Shaping a nanobody against the core-binding domain of XerD

The target was the core-binding domain of XerD, a tyrosine recombinase from Agrobacterium fabrum. The site was a mostly helical surface where leucine, methionine and tyrosine side chains lay among polar and charged ones. All structures and binding outcomes described here were predicted by computer, and none was measured in an experiment.

Target sequence: GRDGARLESFLEMMSAERGAAANTLSSYEHDLADLREFLGRRGQSLTEAQTPDLSAYLTHLAAQGFAATSQARRLSSMRQFYRFLY

Starting nanobody: EVQLLESGGGEVQPGGSLRLSCAASGFTVSTAVMSWYRQAPGKQREWVSTIDPEGSTYYAESVKGRFTISRDNAKNTLYLQMSSLRAEDTAVYYCAALVIESYGGRIVAAGIYKYWGQGTLVTVKP

Backbone model:
Amino acid sequence: GRDGARLESFLEMMSAERGAAANTLSSYEHDLADLREFLGRRGQSLTEAQTPDLSAYLTHLAAQGFAATSQARRLSSMRQFYRFLY
Amino acid sequence: EVQLLESGGGEVQPGGSLRLSCAASGFTVSTAVMSWYRQAPGKQREWVSTIDPEGSTYYAESVKGRFTISRDNAKNTLYLQMSSLRAEDTAVYYCAALVIESYGGRIVAAGIYKYWGQGTLVTVKP
């Protein structure tokens, strides 16, 4: 769907234009798939998500007890993806 | 410039109470995901509590029923009311903000930021 196409385009851009390593691309894909699944439970897509949807995801990340470095990586993936979209 | 300034830490007897404050500037607390974390000596920083923009509150299992997160939007300040304090609550407590910038209701690129305060020490005496 639209999310799949946009995610694929993002990963292609990061690989081709930014020279991202395979491990980095895998991390982006993993992190954004988690976000996509969360948003899907709220009836939203990656591309249609609004500020309340992302706030809910960030609250979810905070509540899961992830190490600070894992949270930082996920935030970086989100920032890069939404930068690509807009 | 975003700043988060914690205060209210100190020494307290077991069973006692403290209220921590986090004065925020550079953004509006009611639009951010605001959290408290803590770090005891030799341990990883752990999540304590969160309040979201809609006002819903969330707590780590270890503090449920003893801690209450709140905010005062007029003072742009986050609070943590702690009661029934125990030795294991001894830690440096940090305020954190997850801020999403938007324009016209759309998320602005590079507008998702996490900010940390400097921390305030809470010591629960033996």

Residues were numbered sequentially along each chain, without an antibody numbering scheme. Each mutant was made from, and compared with, the best design up to that point, called the parent sequence.

The first mutant had threonine in place of Val33, a CDR1 residue that rested against the target's Ser55 and Thr59. The mutation was predicted to be harmless but no improvement, and it was not kept. Threonine, similar in shape to valine, formed a hydrogen bond to Ser55. Contacts elsewhere were both gained and lost, and these changes may have cancelled out.

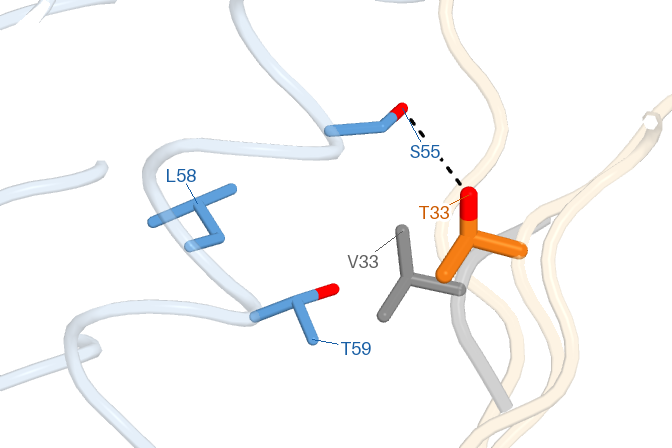
Threonine (orange) in place of Val33 (gray), with the target's Ser55, Leu58 and Thr59 in blue. Dashes in these pictures mark polar contacts in a single prediction; some don't hold up in repeat predictions, and the text doesn't count them.

In CDR3, isoleucine was tried in place of Val108, which had no lasting contact with the target. Predicted binding stayed about level, so valine remained. The isoleucine reached the target's Tyr86, while the binder's Val33 lost touch with the target's Thr59.

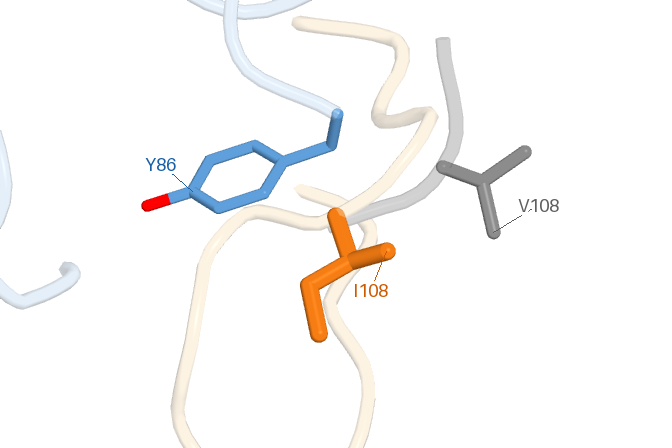
Isoleucine in place of Val108 near the target's Tyr86, with the parent laid onto the new pose.

The next mutant carried valine in place of Ile107, a CDR3 residue lying against the target's Leu54. This was predicted to be harmless, without benefit, and was set aside. Valine still reached Leu54, suggesting that isoleucine's extra carbon contributed little.

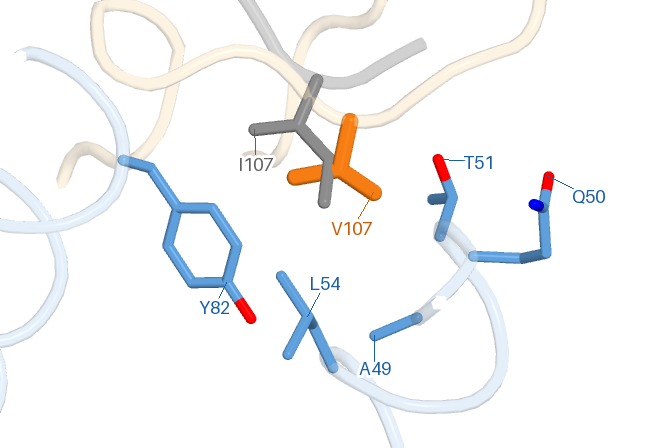
Valine in place of Ile107, with the target's Gln50, Thr51, Leu54 and Tyr82.

Glutamate in place of Ile107 put a negative charge at the same contact with the target's Leu54. The predicted effect was again neutral, and the parent sequence stood. Glutamate left Leu54 and only grazed the target's Tyr86, so hydrophobic packing from this position appeared dispensable.

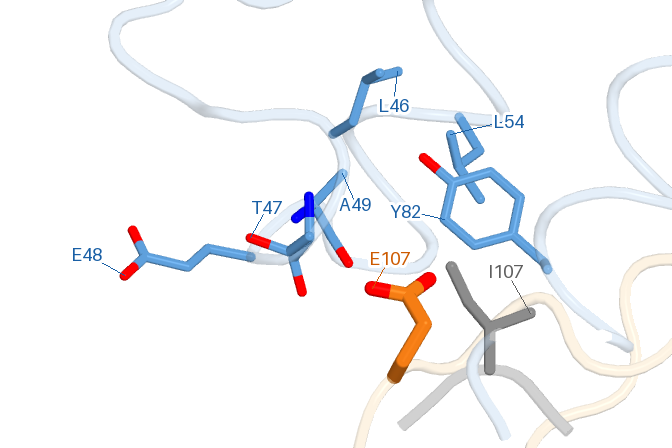
Glutamate in place of Ile107 near the target's Glu48, Leu54 and Tyr82, with the parent laid onto the new pose.

Further along CDR3 came leucine in place of Ile112, which nestled against the target's Met78 and Arg79 and made a backbone hydrogen bond to Arg79. The exchange was predicted to be harmless but offered no advantage, and isoleucine stayed. Leucine preserved all these interactions, probably because it matches isoleucine in size and hydrophobicity.

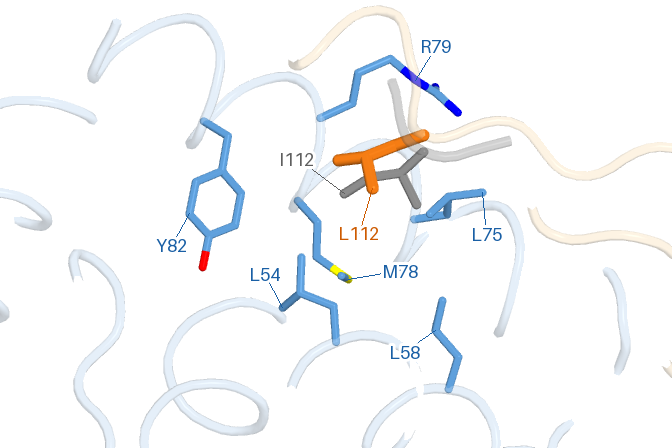
Leucine in place of Ile112, with the target's Leu58, Leu75, Met78 and Arg79.

Another CDR3 mutant had glutamine in place of Ala110, which only brushed the target's Arg83. Modelled binding hardly changed, and the mutation was dropped. The longer polar side chain found no stable partner, which may explain its lack of effect.

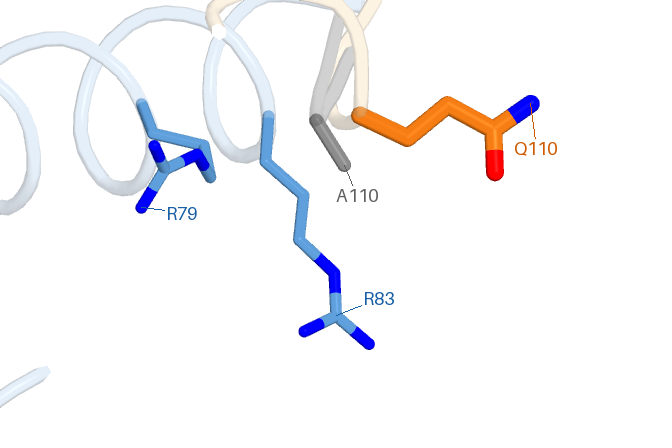
Glutamine in place of Ala110, with the target's Arg79 and Arg83.

One mutant combined phenylalanine in place of Val33, leucine in place of Glu54 in CDR2, lysine in place of Ile100 in CDR3, and glutamine in place of Ile112. On the target, Val33 had met Ser55 and Thr59, Glu54 had skimmed Pro52, Ile100 had covered Thr51, Leu54 and Leu58, and Ile112 had adjoined Met78 and Arg79. The combination was predicted to be harmful and was discarded. No reliable bound arrangement emerged. Charged or polar groups facing the target's leucines and methionine were a plausible cause, as was the bulk of phenylalanine, but no single mutation could be blamed.

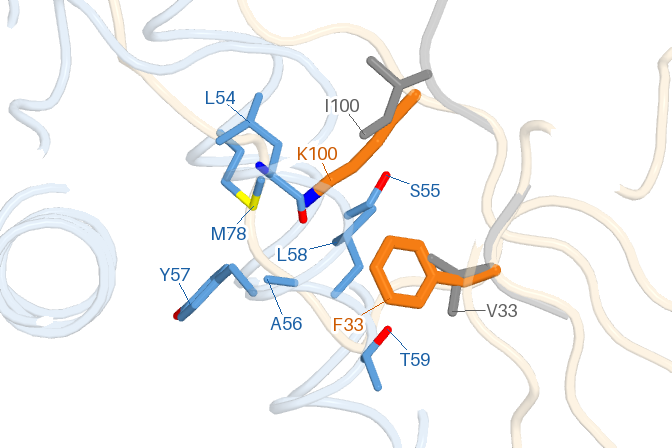
Phenylalanine in place of Val33 and lysine in place of Ile100, laid onto the parent's pose near the target's Leu54, Ser55, Leu58 and Thr59.

Threonine in place of Ile112 was then joined by three CDR2 mutations: alanine in place of Thr50, asparagine in place of Pro53 and phenylalanine in place of Tyr58. Ile112 had lain against the target's Met78 and Arg79, Pro53 against its Ser55 and Tyr58 against its Thr59, while Thr50 had lightly touched its Thr59 and Ala62. Predicted to be harmful, this mutant was also rejected. Its placement on the target was uncertain. A smaller, more polar residue at position 112 may have weakened packing, although the CDR2 mutations could equally have contributed.

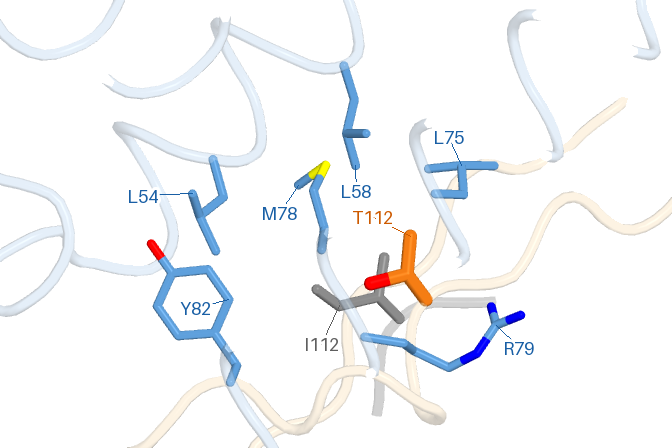
Threonine in place of Ile112, laid onto the parent's pose near the target's Leu58, Leu75, Met78 and Arg79.

A mutant confined to CDR3 had arginine in place of Ser102, lysine in place of Ile107, tyrosine in place of Val108 and leucine in place of Lys114. Ser102 had grazed the target's Thr51, Ile107 had met its Leu54, Val108 had lacked a steady partner, and Lys114 had hydrogen bonded to its Gln71. Together the mutations were predicted to be helpful, and all four passed into the parent sequence.

Arg102 now hydrogen bonded to the target's Thr51, and Lys107 formed a salt bridge with its Glu48. Tyr108 spread over the target's Thr47, Tyr82 and Leu85, while Leu114 met its Leu75. Complementary charge and added buried surface probably suited the site, though the share due to each mutation was unknown.

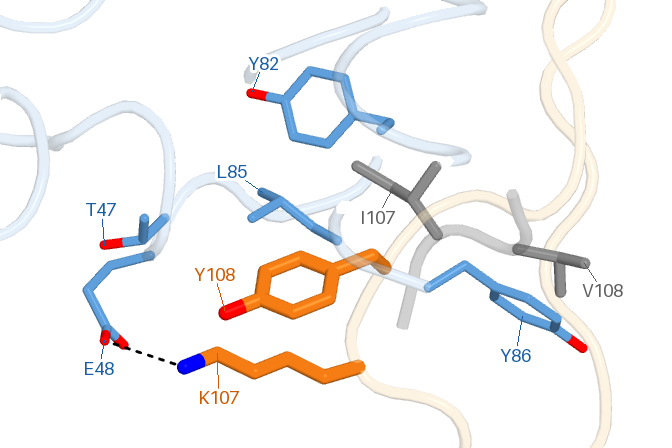
Tyrosine in place of Val108 and lysine in place of Ile107 near the target's Thr47, Glu48, Tyr82 and Leu85, with the earlier binder laid onto the new pose.

This parent sequence received lysine in place of Glu54, histidine in place of Tyr58, aspartate in place of Leu98 in CDR3, and leucine in place of Ile100. On the target, Glu54 had skimmed Pro52, Tyr58 had met Thr59, Leu98 had touched Leu58 and Leu75, and Ile100 had covered Thr51, Leu54, Ser55 and Leu58. The set was predicted to be severely harmful and went no further. Without a dependable model of the complex, the cause could only be inferred. Aspartate was a natural suspect, because burying a carboxylate against leucines is costly, but it was never tested alone.

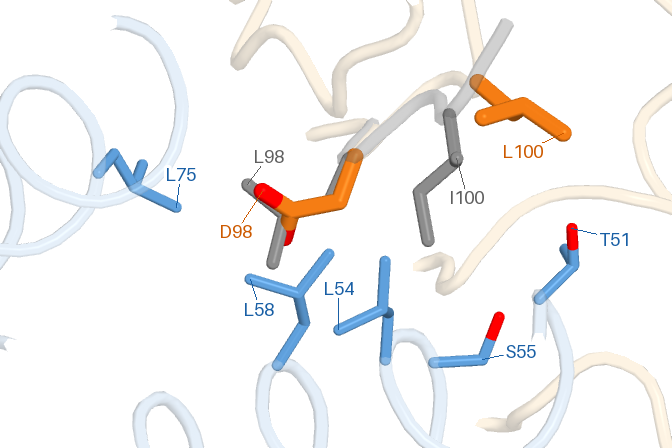
Aspartate in place of Leu98 and leucine in place of Ile100, laid onto the parent's pose near the target's Leu54, Leu58 and Leu75.

Next came leucine in place of the binder's Tyr58, which leaned on the target's Thr59. This single mutation was predicted to be helpful and was carried forward. The new leucine scarcely reached Thr59. Meanwhile the binder's Val33 gained contact with the target's Leu58, and the binder's Ile100 lost the target's Thr51. A smaller side chain may have let the loops settle differently, but the contacts did not clearly explain the gain.

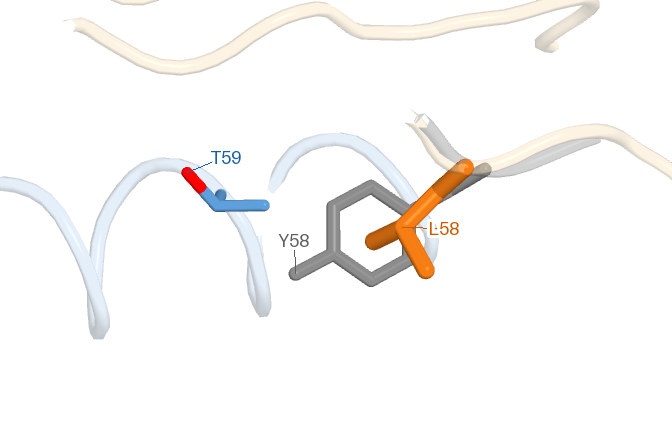
Leucine in place of the binder's Tyr58, with the target's Thr59.

Glycine in place of Leu98 removed a side chain that lay against the target's Leu58 and Leu75. The mutation was predicted to be helpful, and it too entered the parent sequence. Glycine only grazed the target's Leu58, but the binder's Ile100 gained contact with the target's Thr51 and Ser55, and the binder's Ile112 took over from Leu114 against the target's Leu75. The extra room or backbone freedom probably allowed CDR3 to seat itself better, which suggested that a residue could touch the target and still hinder its neighbors.

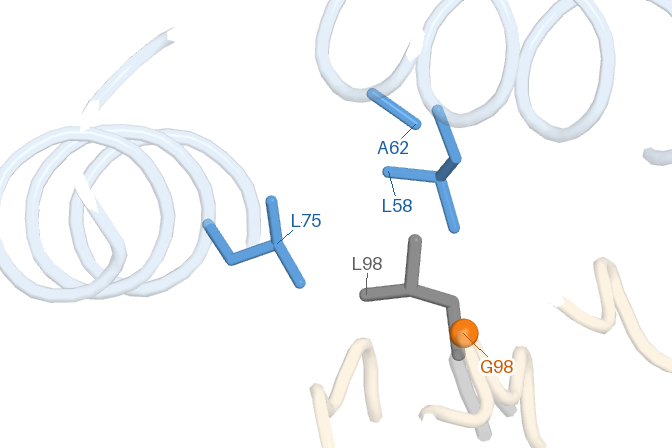
Glycine in place of Leu98, with the target's Leu58, Ala62 and Leu75.

The following mutant had methionine in place of Tyr103, a CDR3 residue in glancing contact with the target's Tyr86. It was predicted to be harmless, though no better, and was not adopted. Methionine remained just as peripheral, and new contacts from the binder's Ala110 to the target's Tyr82 and Arg83 brought no evident benefit.

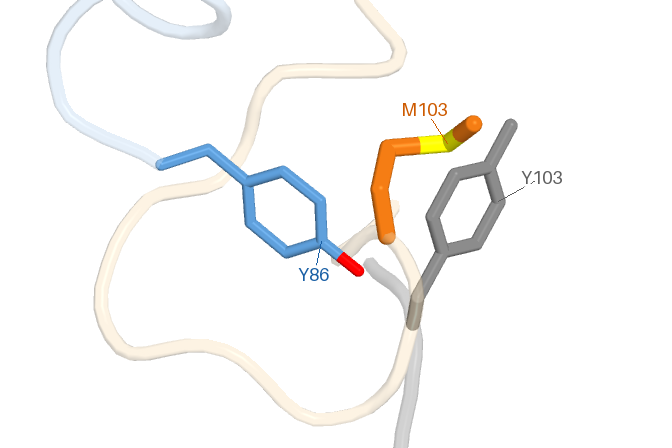
Methionine in place of Tyr103, with the target's Tyr86.

Phenylalanine in place of Ala109 enlarged a CDR3 residue that had only just reached the target's Leu54, Tyr82 and Arg83. The prediction was essentially unchanged, so alanine stayed. The ring lay against the target's Ala49, Gln50, Thr51, Leu54 and Tyr82. However, the binder's Lys107 lost its salt bridge, Tyr108 lost the target's Tyr82, and Ile112 lost the target's Leu58. The new packing seemed to come at the expense of existing interactions.

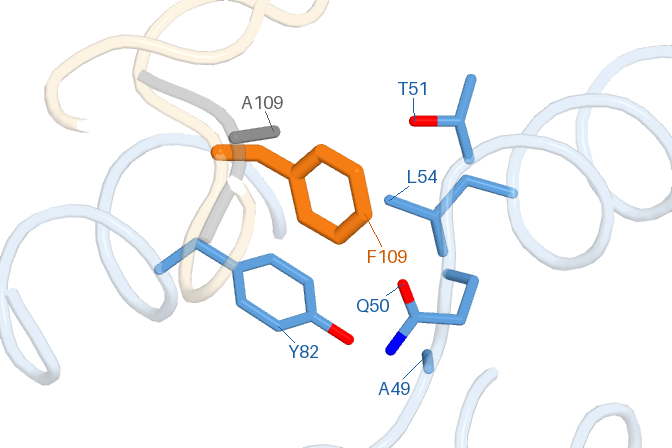
Phenylalanine in place of Ala109, with the target's Ala49, Gln50, Thr51, Leu54 and Tyr82.

Aspartate was then tried in place of Ile112, which by now sat among the target's Leu58, Leu75 and Met78 and retained its backbone hydrogen bond to Arg79. On its own, this mutation was predicted to be severely harmful, and it was rejected. The mutant could not be placed reliably on the target. Since leucine had been tolerated here in the starting design, the likely explanation was that this patch needed a hydrophobic partner and could not accommodate a short, charged one.

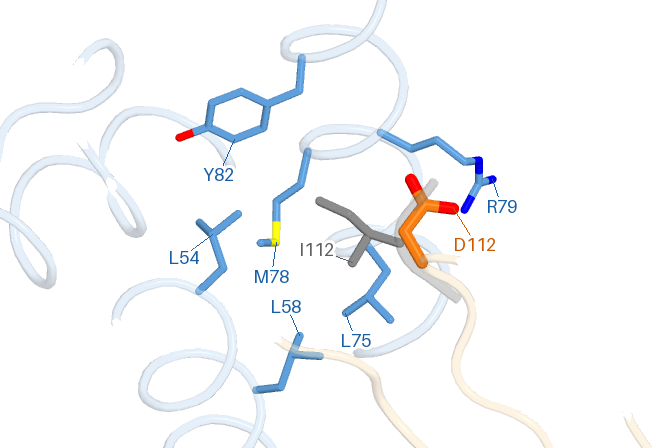
Aspartate in place of Ile112, laid onto the parent's pose near the target's Leu58, Leu75, Met78 and Arg79.

Isoleucine in place of Val99 lengthened a CDR3 residue that made faint contact with the target's Leu58. Computed binding was much the same, and valine was retained. The contact remained faint, so the added carbon apparently found little to cover.

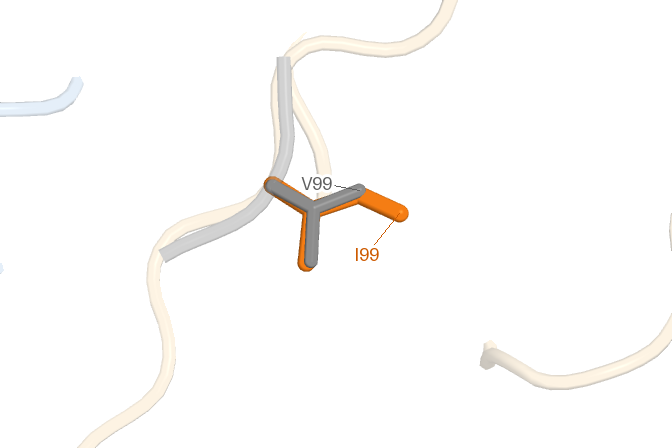
Isoleucine in place of Val99, with no target residue near enough to be drawn.

Elsewhere in CDR3, aspartate was put in place of Tyr113, which lay along the target's Arg79 and hydrogen bonded to its Arg83. The mutation was predicted to be harmful and was not kept. Aspartate formed a salt bridge with Arg79, but the bond to Arg83 disappeared, as did the bridge between the binder's Lys107 and the target's Glu48. The binder's Ile112 also traded packing against the target's Leu58 for its Arg79. The new charge pair apparently did not repay these losses.

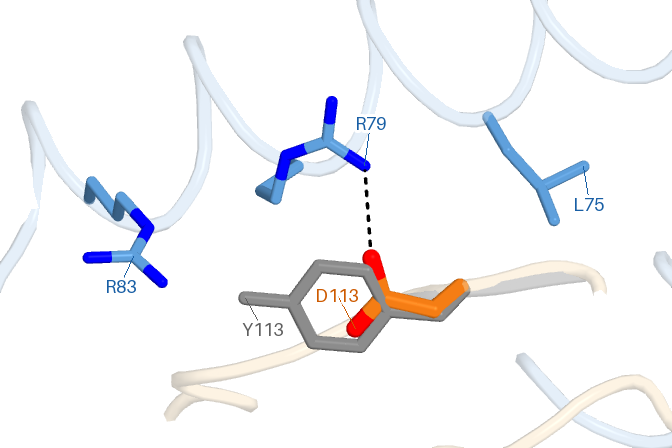
Aspartate in place of Tyr113, with the target's Leu75, Arg79 and Arg83.

Lysine in place of Arg106 altered a CDR3 residue resting on the target's Tyr86. This was predicted to be harmless, with no gain, and the parent sequence stood. Lysine held the same contact, presumably because either long, positive side chain can lie against an aromatic ring.

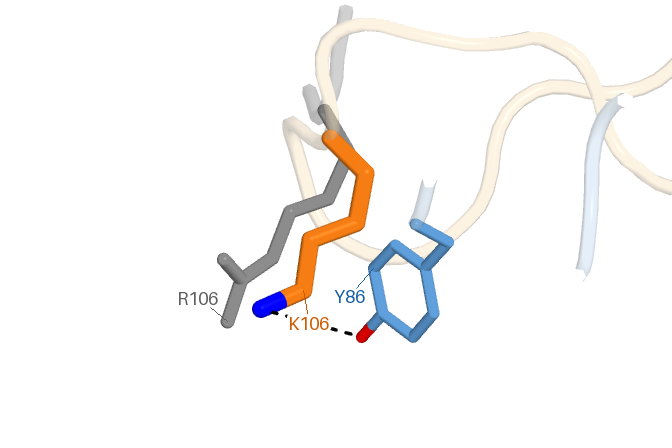
Lysine in place of Arg106, with the target's Tyr86.

The best design overall was therefore the mutant that introduced Gly98, which also carried Leu58, Arg102, Lys107, Tyr108 and Leu114. It was predicted to bind far better than the starting nanobody, and its interface was modelled with confidence.

Final nanobody: EVQLLESGGGEVQPGGSLRLSCAASGFTVSTAVMSWYRQAPGKQREWVSTIDPEGSTLYAESVKGRFTISRDNAKNTLYLQMSSLRAEDTAVYYCAAGVIERYGGRKYAAGIYLYWGQGTLVTVKP

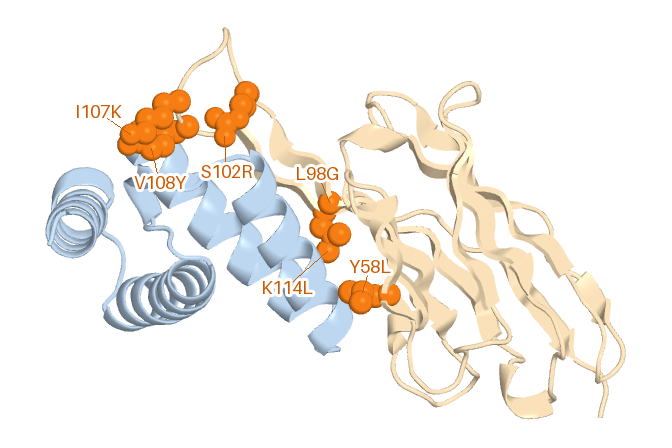
The final complex, with the target pale blue, the binder pale orange and the side chains that differ from the start as orange spheres.

The predictions favored a binder that covered the target's Leu54, Leu58, Leu75 and Met78 with aliphatic side chains, supplied by Val33, Ile100 and Ile112. The evidence was clearest at binder position 112, which accepted leucine but not aspartate. They also favored tyrosine at 113 against the target's Arg79 and Arg83, and smaller residues at binder positions 58 and 98, namely leucine and glycine. The framework completed the interface, with Tyr37 bonding to the target's Gln71 and Trp47 and Trp116 covering target alanines.

As a group, the predictions preferred arginine at binder position 102 for the target's Thr51, lysine at 107 for its Glu48, tyrosine at 108 for its Thr47, Tyr82 and Leu85, and leucine at 114 beside its Gln71. Conservative changes at the margins earned nothing, nor did bulk that displaced existing contacts. The changes to avoid, by these predictions, were placing charge against the target's hydrophobic patch and trading the binder's Tyr113 for aspartate, even with arginines close by.